# Designing a nanobody against a PC4 domain protein

The target is a transcriptional coactivator p15 (PC4) C-terminal domain-containing protein from Amygdalobacter, possibly represented here by just one domain. The binder is a nanobody of 125 residues.

Target sequence: MDTQTTSTNRRREPNETVKFVIKRHIAVLSEANSGWKRELNIVAWNDGPERYDIRDWNPEHKKMGRGIGLNENEVTALVKALSA

Starting nanobody: QVQLQESGGGLVQAGGSLRLSCAASGHTSDILVMGWFRQAPGKEREFVGAILWYIGSTSYADSVKDRFTISRDNAKNTVYLEMNNLKPEDTAVYYCAAAEKIYLRLDILSKYDYWGQGTQVTVSS

Backbone model:
């Protein structure tokens, strides 16, 4: 899920902060002029299990944008599809 | 079927360097991860490091971080383990391993599908 200083259609309070730990950095896929990077990482969300995650992050990894989680089979399939 | 062959092991004095090679042959297009493991006498085989074949991202055990580097040569289907500032506790048989899937944990022996025979590295004090 996503974001902060600018609240939009999300209930934050609700929300509370999403807890996350970046367990392993795998690659920077792109970098914007703002310094935000689209990265592939392994992330644990809300003390939950680790997942592959493609997502935009600010330079300090304190703020996140939208992203998508992938499981092991999806990552394997993606790499095989692009390597063919 | 993939075959892996390590080379480059030997005797080296503490503080020295060695570079190991692991050449892959056979159906190498199926390889997505290459890993290095080692086993000292009387100890369990332990993770040293791994590289995601197509992405190039590397991961290392804490005990070797900043001293060991994994790299690859696409043209030769070969990965290297460059070992610097070697210590007597690095003495072990070093094994190359390969996996056809990309797992969350790269340090789990049972997740690797192919293994080489190993090459001995001995670090004298």
């Amino acid at each position: 899920m996503d974001t902060q200083t600018t609240s939009t259609n999300r209930r934050r309070e609700p929300n509370e902060t999403v807890k996350f730990v970046i367990k392993r950095h795998i690659a920077v896929l792109s970098e914007a002029n703002s310094g935000w990077k689209r990265e592939l990482n392994i992330v644990a969300w809300n003390d939950g299990p680790e997942r592959y995650d493609i997502r935009d992050w600010n330079p300090e990894h304190k703020k996140m944008g939208r992203g998508i989680g992938l499981n092991e089979n999806e990552v394997t399939a993606l790499v095989k599809a692009l390597s063919a | 079927q993939v075959q892996l062959q390590e080379s480059g092991g030997g005797l080296v004095q503490a503080g020295g360097s060695l570079r190991l090679s692991c050449a892959a042959s056979g159906h190498t297009s199926d390889i997505l991860v290459m890993g290095w493991f080692r086993q000292a006498p009387g100890k369990e085989r332990e993770f040293v490091g791994a590289i995601l074949w197509y992405i190039g991202s590397t991961s290392y055990a804490d005990s070797v971080k900043d001293r060991f580097t994994i790299s690859r040569d696409n043209a030769k289907n070969t990965v290297y383990l460059e070992m610097n500032n070697l210590k007597p506790e690095d003495t072990a048989v070093y094994y190359c391993a390969a996996a056809e899937k990309i797992y969350l944990r790269l340090d789990i022996l049972s997740k690797y599908d192919y293994w080489g025979q190993g090459t001995q590295v001995t670090v004298s004090s």

The target site combines helical residues (Glu72, Asn73, Val75, Thr76, Val79, Lys80, Ser83), strand residues (Arg24, His25, Ile26, Ile42, Arg51, Tyr52, Leu70) and the loop residues Glu50 and Asn71. Numbering is sequential along each chain and follows no antibody scheme.

All structures and binding outcomes here are computed, not measured. Each candidate is made from the running best, initially the starting nanobody, and compared with it.

## 1. Tyr54Ile and Tyr103Gln

The binder's Tyr54, in CDR2, packs against target Val79 and Ser83. Its Tyr103, in CDR3, rests on target Glu72 and makes a backbone hydrogen bond to Tyr52. In this variant, the predicted hold on the target is weaker.

No reliable pose emerges. Both mutations remove a broad aromatic surface, and either could be responsible.

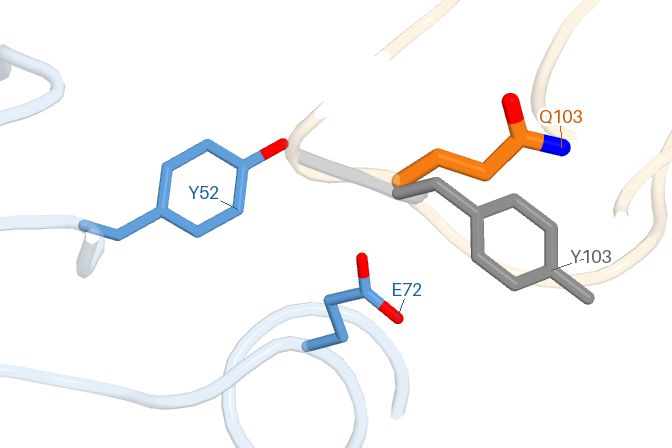
Tyr103Gln beside target Tyr52 and Glu72, with the old side chain gray, the new one orange and target residues blue. These views use one predicted model apiece and draw its polar contacts as dashes; only those that persist from model to model count as bonds in the text.

## 2. Val33Thr and Tyr54Arg

The binder's Val33, in CDR1, has no steady target contact, while Tyr54 lies on the target helix at Val79 and Ser83. The computed verdict is a loss.

The binder cannot be placed with confidence. A charged arginine may suit nonpolar Val79 poorly, although Thr33 could also disturb its own loop.

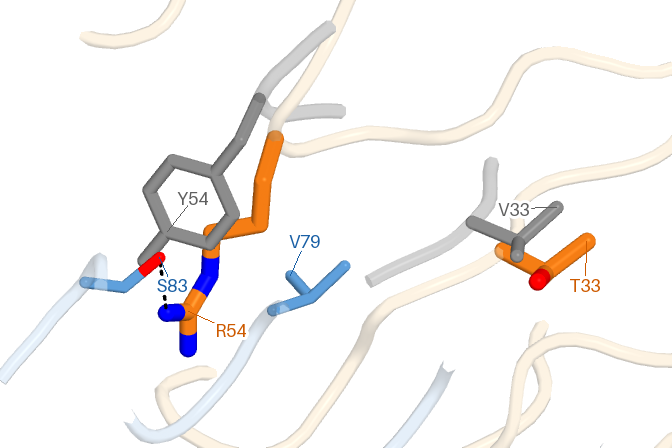
Tyr54Arg and Val33Thr, with target Val79 and Ser83.

## 3. Glu100Asp and Tyr103Val

In CDR3, Glu100 only grazes target Thr76 and Lys80, while Tyr103 contacts target Tyr52 and Glu72. This variant is expected to bind worse.

Its pose is uncertain. Valine may be too short to cover Glu72 as the ring does, but the shortened acid at 100 may contribute too.

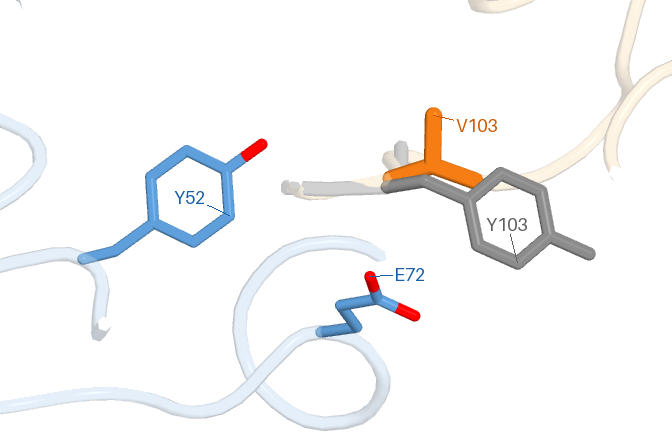
Tyr103Val with target Tyr52 and Glu72.

## 4. Ile102His

The binder's Ile102, in CDR3, packs on target Val75 and Val79, and its backbone hydrogen-bonds to Thr76. With histidine, the modelled hold is essentially unchanged.

His102 keeps the Val75 contact and the backbone bond but loses Val79. A compact polar ring seems tolerated here without adding anything. Ile102 stays.

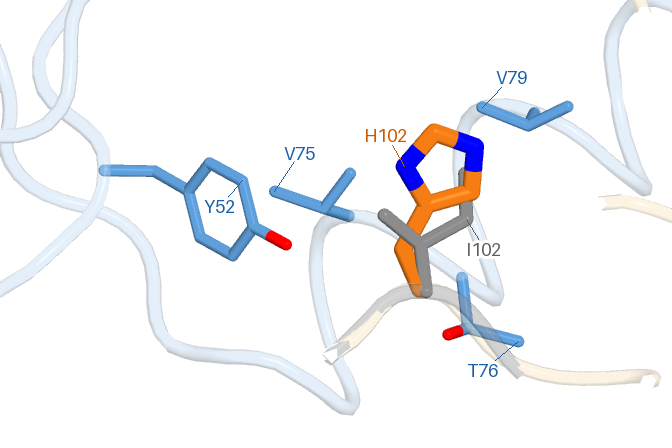
Ile102His among target Tyr52, Val75, Thr76 and Val79.

## 5. Leu106Lys

The binder's Leu106, in CDR3, packs against target Arg24. The predicted result is a loss.

No dependable pose is found. Lysine would bring a positive charge close to the arginine, so repulsion is a plausible cause.

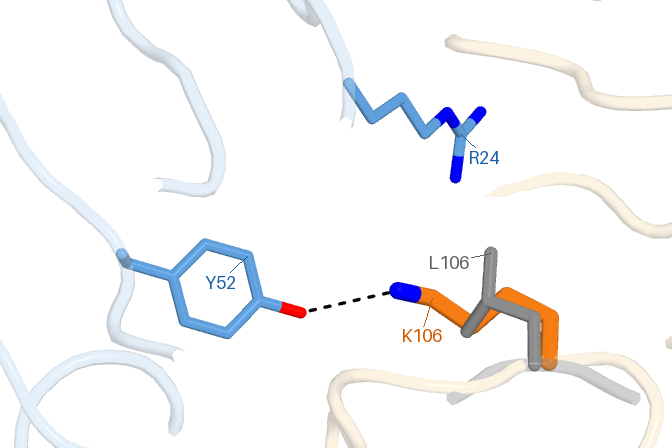
Leu106Lys near target Arg24 and Tyr52.

## 6. Ile102Leu

This mutation moves the branch point of the binder side chain that touches target Val75 and Val79. The variant is predicted to bind better.

Leu102 retains both valines and the backbone bond to Thr76, and adds a backbone bond to target Tyr52. Nearby, binder Lys101 gains packing and a salt bridge with target Glu72, while binder Leu32 loses Val79. Leucine's shape probably lets CDR3 settle more favorably against the helix. This candidate becomes the running best.

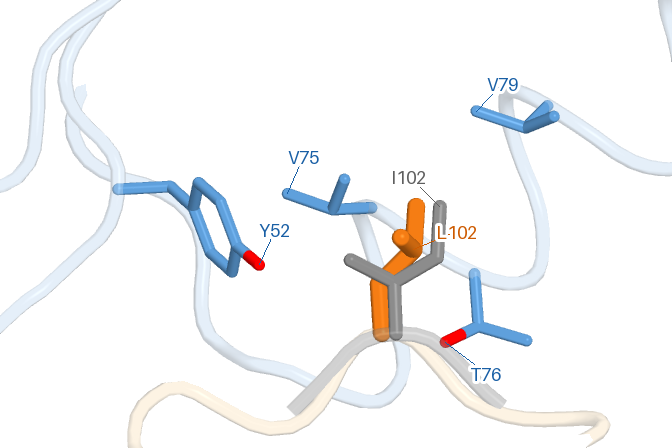
Ile102Leu among target Tyr52, Val75, Thr76 and Val79.

## 7. Leu32Gln and Glu100Gln

In the running best, Leu32 of CDR1 packs on target Thr76 and Lys80, and Glu100 makes a backbone hydrogen bond to Lys80. With both glutamines, the computed hold is stronger.

Gln32 keeps only Thr76, Gln100 just brushes it, and binder Lys101 no longer packs on it. These thinner contacts do not explain the gain. Removing a negative charge might help near acidic Glu72, but neither mutation is tested alone. Both are carried forward.

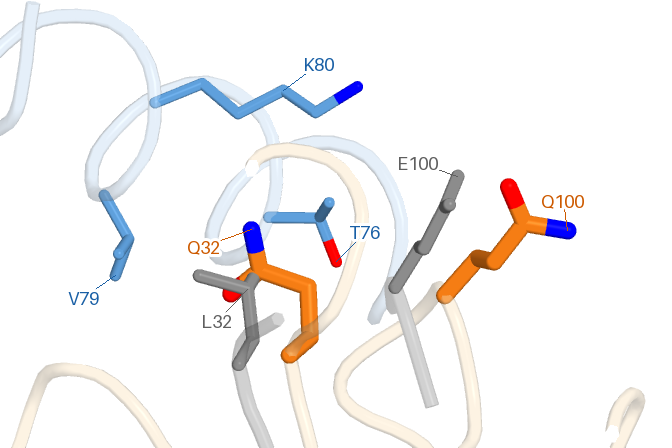
Leu32Gln and Glu100Gln with target Thr76, Val79 and Lys80.

## 8. Tyr103Lys and Leu104Asn

The binder's Tyr103 rests on target Glu72. Its neighbor Leu104 packs among target Ile42, Glu50, Arg51, Tyr52 and Glu72, with a backbone bond to Glu72. The modelled verdict is a large loss.

The complex has no trustworthy pose. Small, polar asparagine probably fills this pocket poorly, though the missing ring at 103 may matter as well.

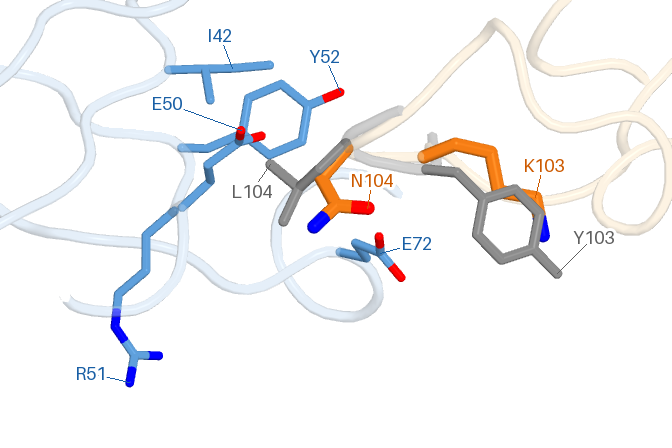
Leu104Asn and Tyr103Lys laid onto the earlier design's pose, with target Ile42, Glu50, Arg51, Tyr52 and Glu72.

## 9. Lys101Ala

The binder's Lys101 packs on target Glu72, forms a salt bridge with it and hydrogen-bonds to Asn73. The alanine variant is expected to bind far worse.

No clear binding position remains. Alanine has neither the reach nor the charge for those interactions, and this single mutation suggests that they anchor the loop.

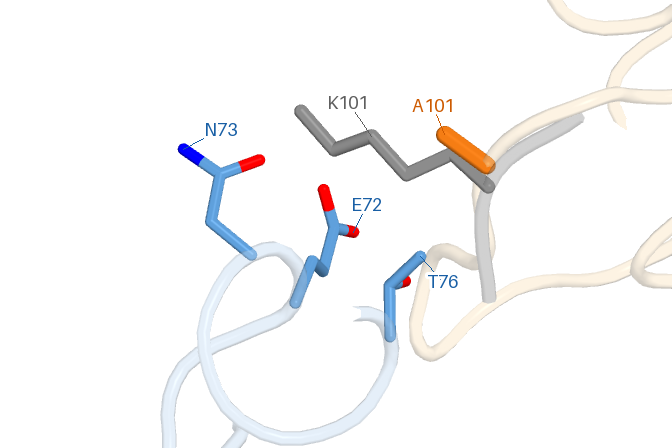
Lys101Ala laid onto the earlier design's pose, with target Glu72, Asn73 and Thr76.

## 10. Leu104Tyr

The binder's Leu104 occupies the pocket formed by target Ile42, Glu50, Arg51, Tyr52 and Glu72. With tyrosine, the predicted hold is stronger.

Tyr104 gives up Ile42, keeps the other partners and reaches Asn71. Its backbone now bonds to target Arg24 as well as Glu72, and its side chain hydrogen-bonds to the backbone of Glu72. A ring with a polar tip seems well suited to this partly polar pocket. Tyr104 joins the running best.

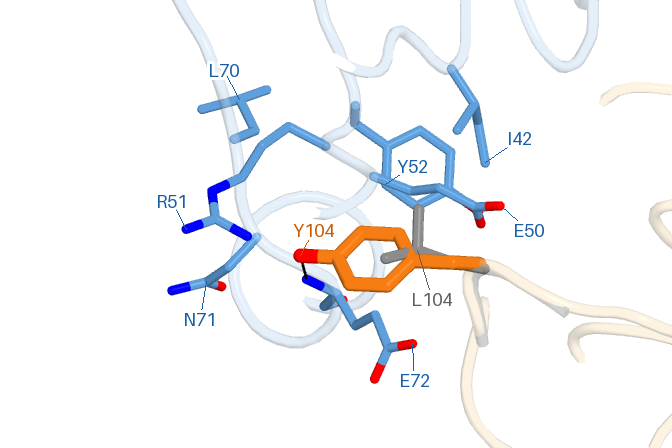
Leu104Tyr with target Ile42, Glu50, Arg51, Tyr52, Leu70, Asn71 and Glu72.

## 11. Ser59Asp

The binder's Ser59, in CDR2, makes only glancing contact with target Arg24. The computed verdict is neutral.

Asp59 packs against Arg24, but no salt bridge appears. At this edge of the interface, the cost of displacing water may offset the attraction. Ser59 is retained.

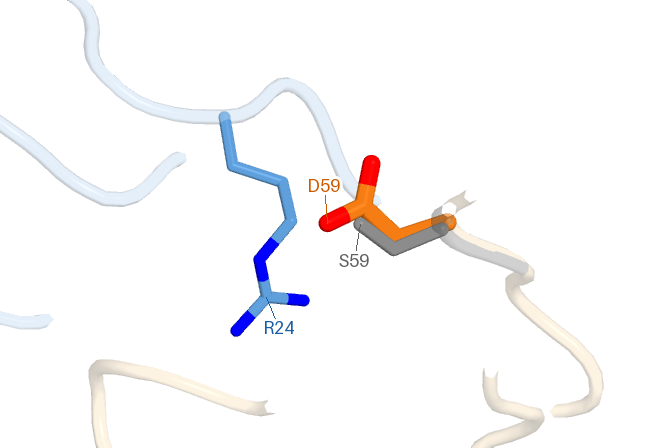
Ser59Asp beside target Arg24.

## 12. Leu52Phe and Arg105Asn

The binder's Leu52, in CDR2, lightly touches target Arg24 and Ile26, and its Arg105, in CDR3, skims target Glu50. This variant is predicted to bind much worse.

Phe52 packs on Ile26, while Asn105 has no lasting contact. Such small contact changes do not account for the drop. The ring might crowd the binder's loops, or the lost charge might matter.

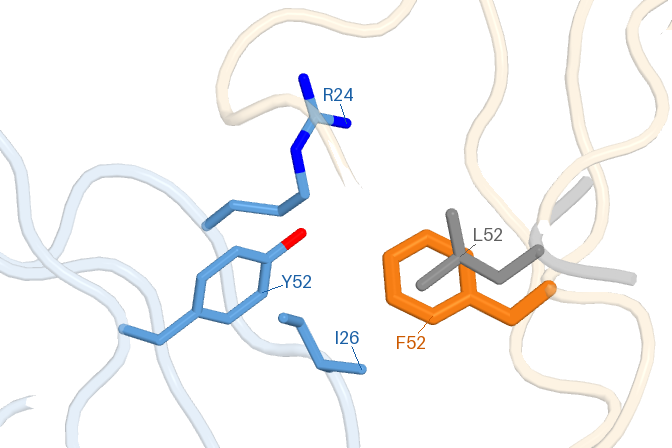
Leu52Phe near target Arg24, Ile26 and Tyr52.

## 13. Tyr104Gly

The binder's Tyr104 packs along target Glu50, Arg51, Tyr52, Asn71 and Glu72, and hydrogen-bonds to Arg24 and Glu72. With glycine, the modelled hold is far weaker.

The prediction settles on no firm pose. Glycine would empty the pocket and loosen the loop, which suggests that the backbone bonds need a side chain holding them in place.

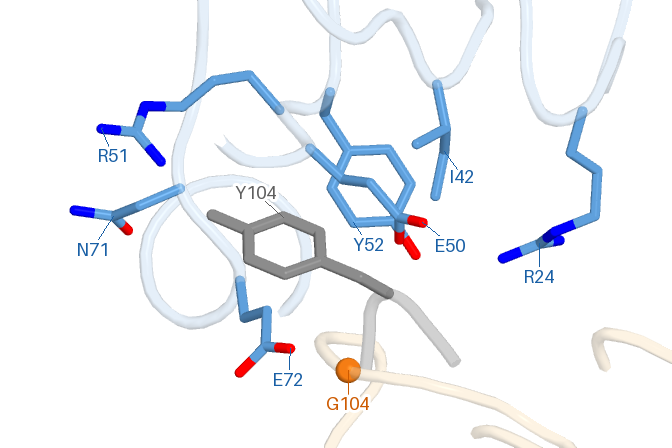
Tyr104Gly laid onto the earlier design's pose, with target Arg24, Ile42, Glu50, Arg51, Tyr52, Asn71 and Glu72.

## 14. Leu102Phe

The binder's Leu102 now packs on target Tyr52, Val75 and Val79, with backbone bonds to Tyr52 and Thr76. The predicted result is a large loss.

The binder's placement becomes unreliable. Since leucine, isoleucine and the smaller histidine ring are all accommodated, phenylalanine is probably too bulky for the space.

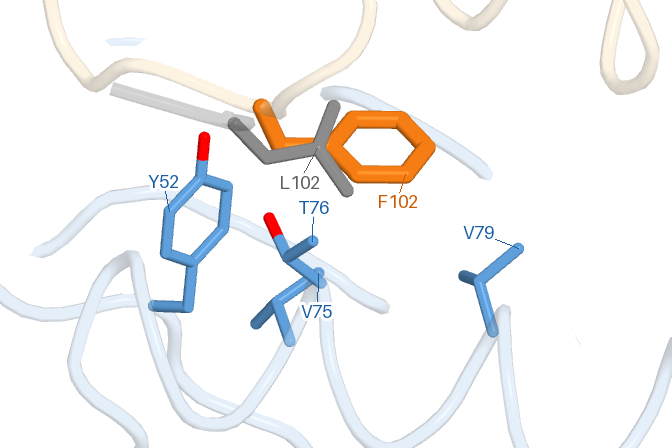
Leu102Phe among target Tyr52, Val75, Thr76 and Val79.

## 15. Ser57Trp and Tyr103Glu

The binder's Ser57, in CDR2, sits against target Ile26, and Tyr103 against target Glu72. This variant is expected to bind far worse.

No convincing pose results. Tryptophan may collide with the target strand, and Glu103 may repel Glu72; the two effects cannot be separated.

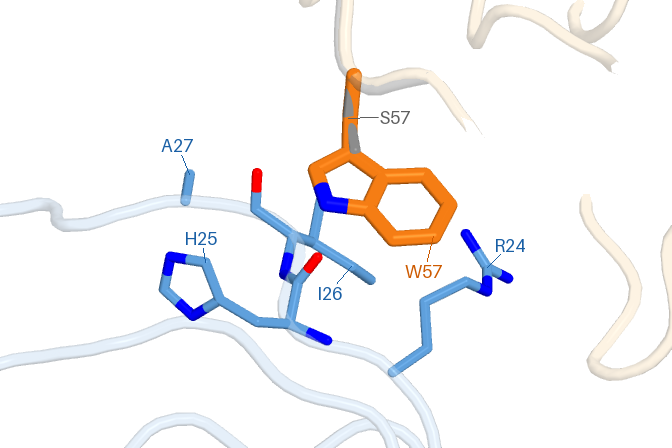
Ser57Trp laid onto the earlier design's pose, with target Arg24, His25, Ile26 and Ala27.

## 16. Arg105Tyr

The binder's Arg105 has only marginal contact with target Glu50. With tyrosine, the computed hold is about the same.

Tyr105 packs on Glu50 and hydrogen-bonds to it, and binder Tyr104 gains a bond to the Glu50 backbone. These additions may merely compensate for the lost charge attraction. Arg105 remains in the running best.

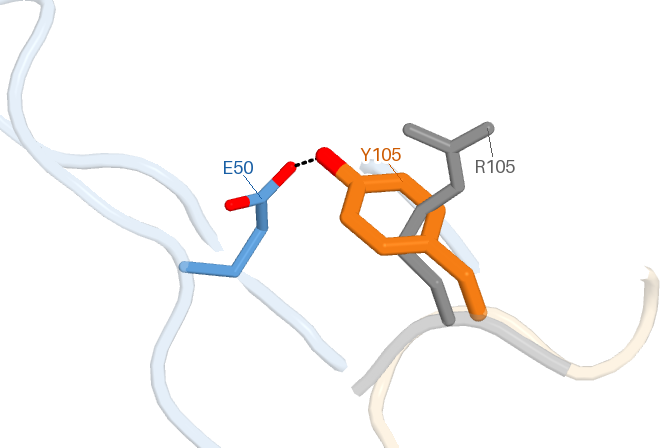
Arg105Tyr beside target Glu50.

## 17. Tyr54Pro and Leu106Phe

The binder's Tyr54 covers target Val79 and Ser83, while Leu106 leans on target Arg24. The modelled verdict is a large loss.

The pose is left unresolved. Proline removes the ring and may distort CDR2, and phenylalanine may fit badly beside Arg24. Either could suffice.

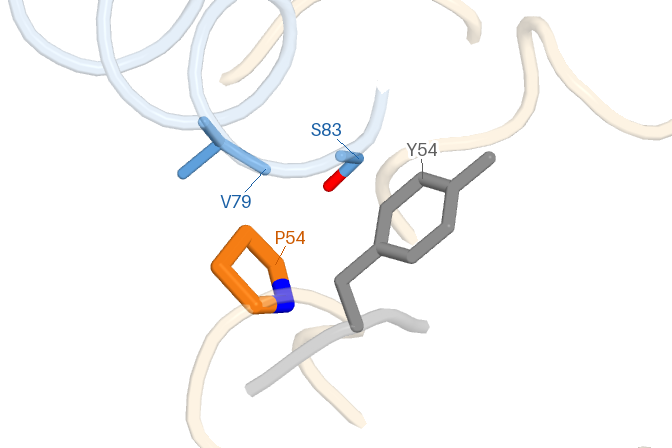
Tyr54Pro laid onto the earlier design's pose, with target Val79 and Ser83.

## 18. Tyr54Leu and Tyr104His

These mutations replace the binder's tyrosine on target Val79 and Ser83 and its tyrosine in the pocket between target Tyr52 and Glu72. The variant is predicted to bind much worse.

There is no well-defined pose. Leucine lacks the flat face of Tyr54, and histidine lacks the reach of Tyr104, so both contacts may suffer.

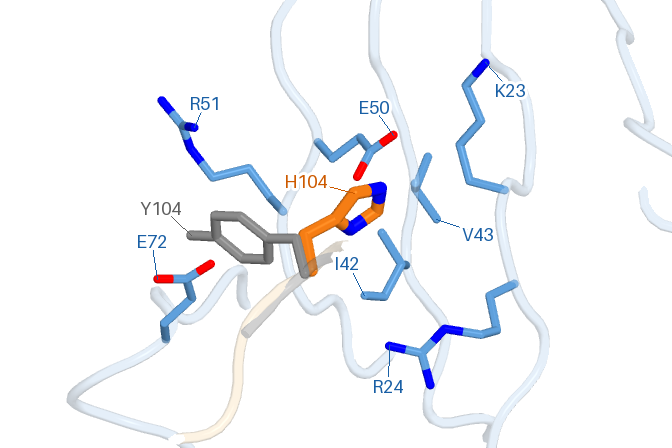
Tyr104His laid onto the earlier design's pose, with target Lys23, Arg24, Ile42, Val43, Glu50, Arg51 and Glu72.

## 19. Leu52Asp and Tyr104Phe

The binder's Leu52 grazes target Arg24 and Ile26, while Tyr104 fills its pocket and hydrogen-bonds to Arg24 and Glu72. In this variant, the predicted hold is far weaker.

Asp52 forms a salt bridge with Arg24. Phe104 keeps the packing and the backbone bond to Glu72 and adds Ile42, but loses the Arg24 bond and the side-chain bond to Glu72. Elsewhere on the binder, Ile55 gains packing on Ile26, Ser57 bonds to Arg24, and Leu106 loses Arg24.

The missing hydroxyl may contribute, although leucine at 104 supported a pose without one. Asp52 may also draw Arg24 away from CDR3. A new salt bridge evidently does not guarantee a better prediction.

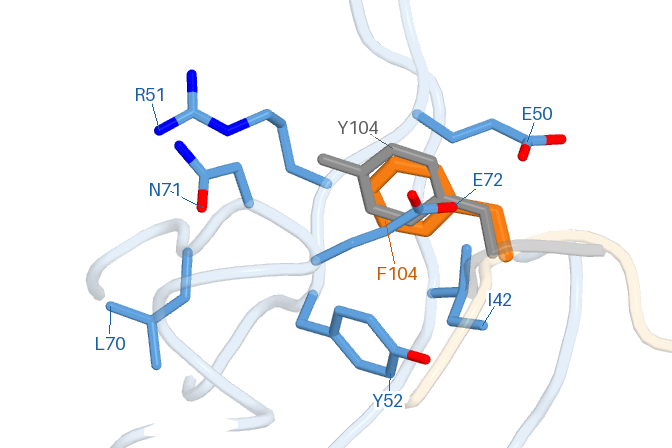
Tyr104Phe with target Ile42, Glu50, Arg51, Tyr52, Leu70, Asn71 and Glu72.

## The final design and what the target wants

The overall best is candidate 10, carrying Leu32Gln, Glu100Gln, Ile102Leu and Leu104Tyr. It is predicted to bind far better than the starting nanobody, with moderate confidence in the modelled interface.

Final nanobody: QVQLQESGGGLVQAGGSLRLSCAASGHTSDIQVMGWFRQAPGKEREFVGAILWYIGSTSYADSVKDRFTISRDNAKNTVYLEMNNLKPEDTAVYYCAAAQKLYYRLDILSKYDYWGQGTQVTVSS

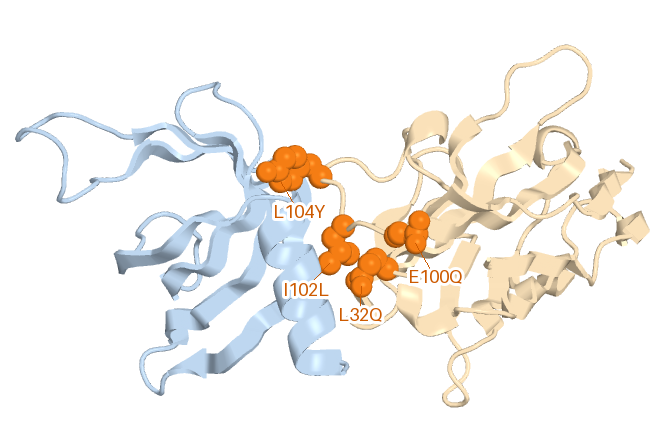
The whole final complex, with the target pale blue, the binder pale orange and side chains that differ from the start as orange spheres.

The predictions favor an interface carried by CDR3, with the clearest evidence coming from single mutations. Binder position 101 wants a long, positive side chain for target Glu72 and Asn73. Position 102 favors leucine against target Tyr52, Val75 and Val79. Position 104 favors tyrosine, which offers both packing and hydrogen bonding in the pocket beside target Glu72. At 106, leucine suits target Arg24 better than lysine.

The predictions also favor keeping binder Tyr54 on target Val79 and Ser83, Tyr103 on Glu72, small Ser57 by Ile26, and Leu52, although these are changed only in pairs. The glutamines at 32 and 100 are likewise supported only together.

The changes to avoid are trimming the side chains at 101 or 104, overfilling 102 and placing a positive charge at 106. Extra peripheral contacts, such as those from Asp59 or Tyr105, bring no clear predicted benefit.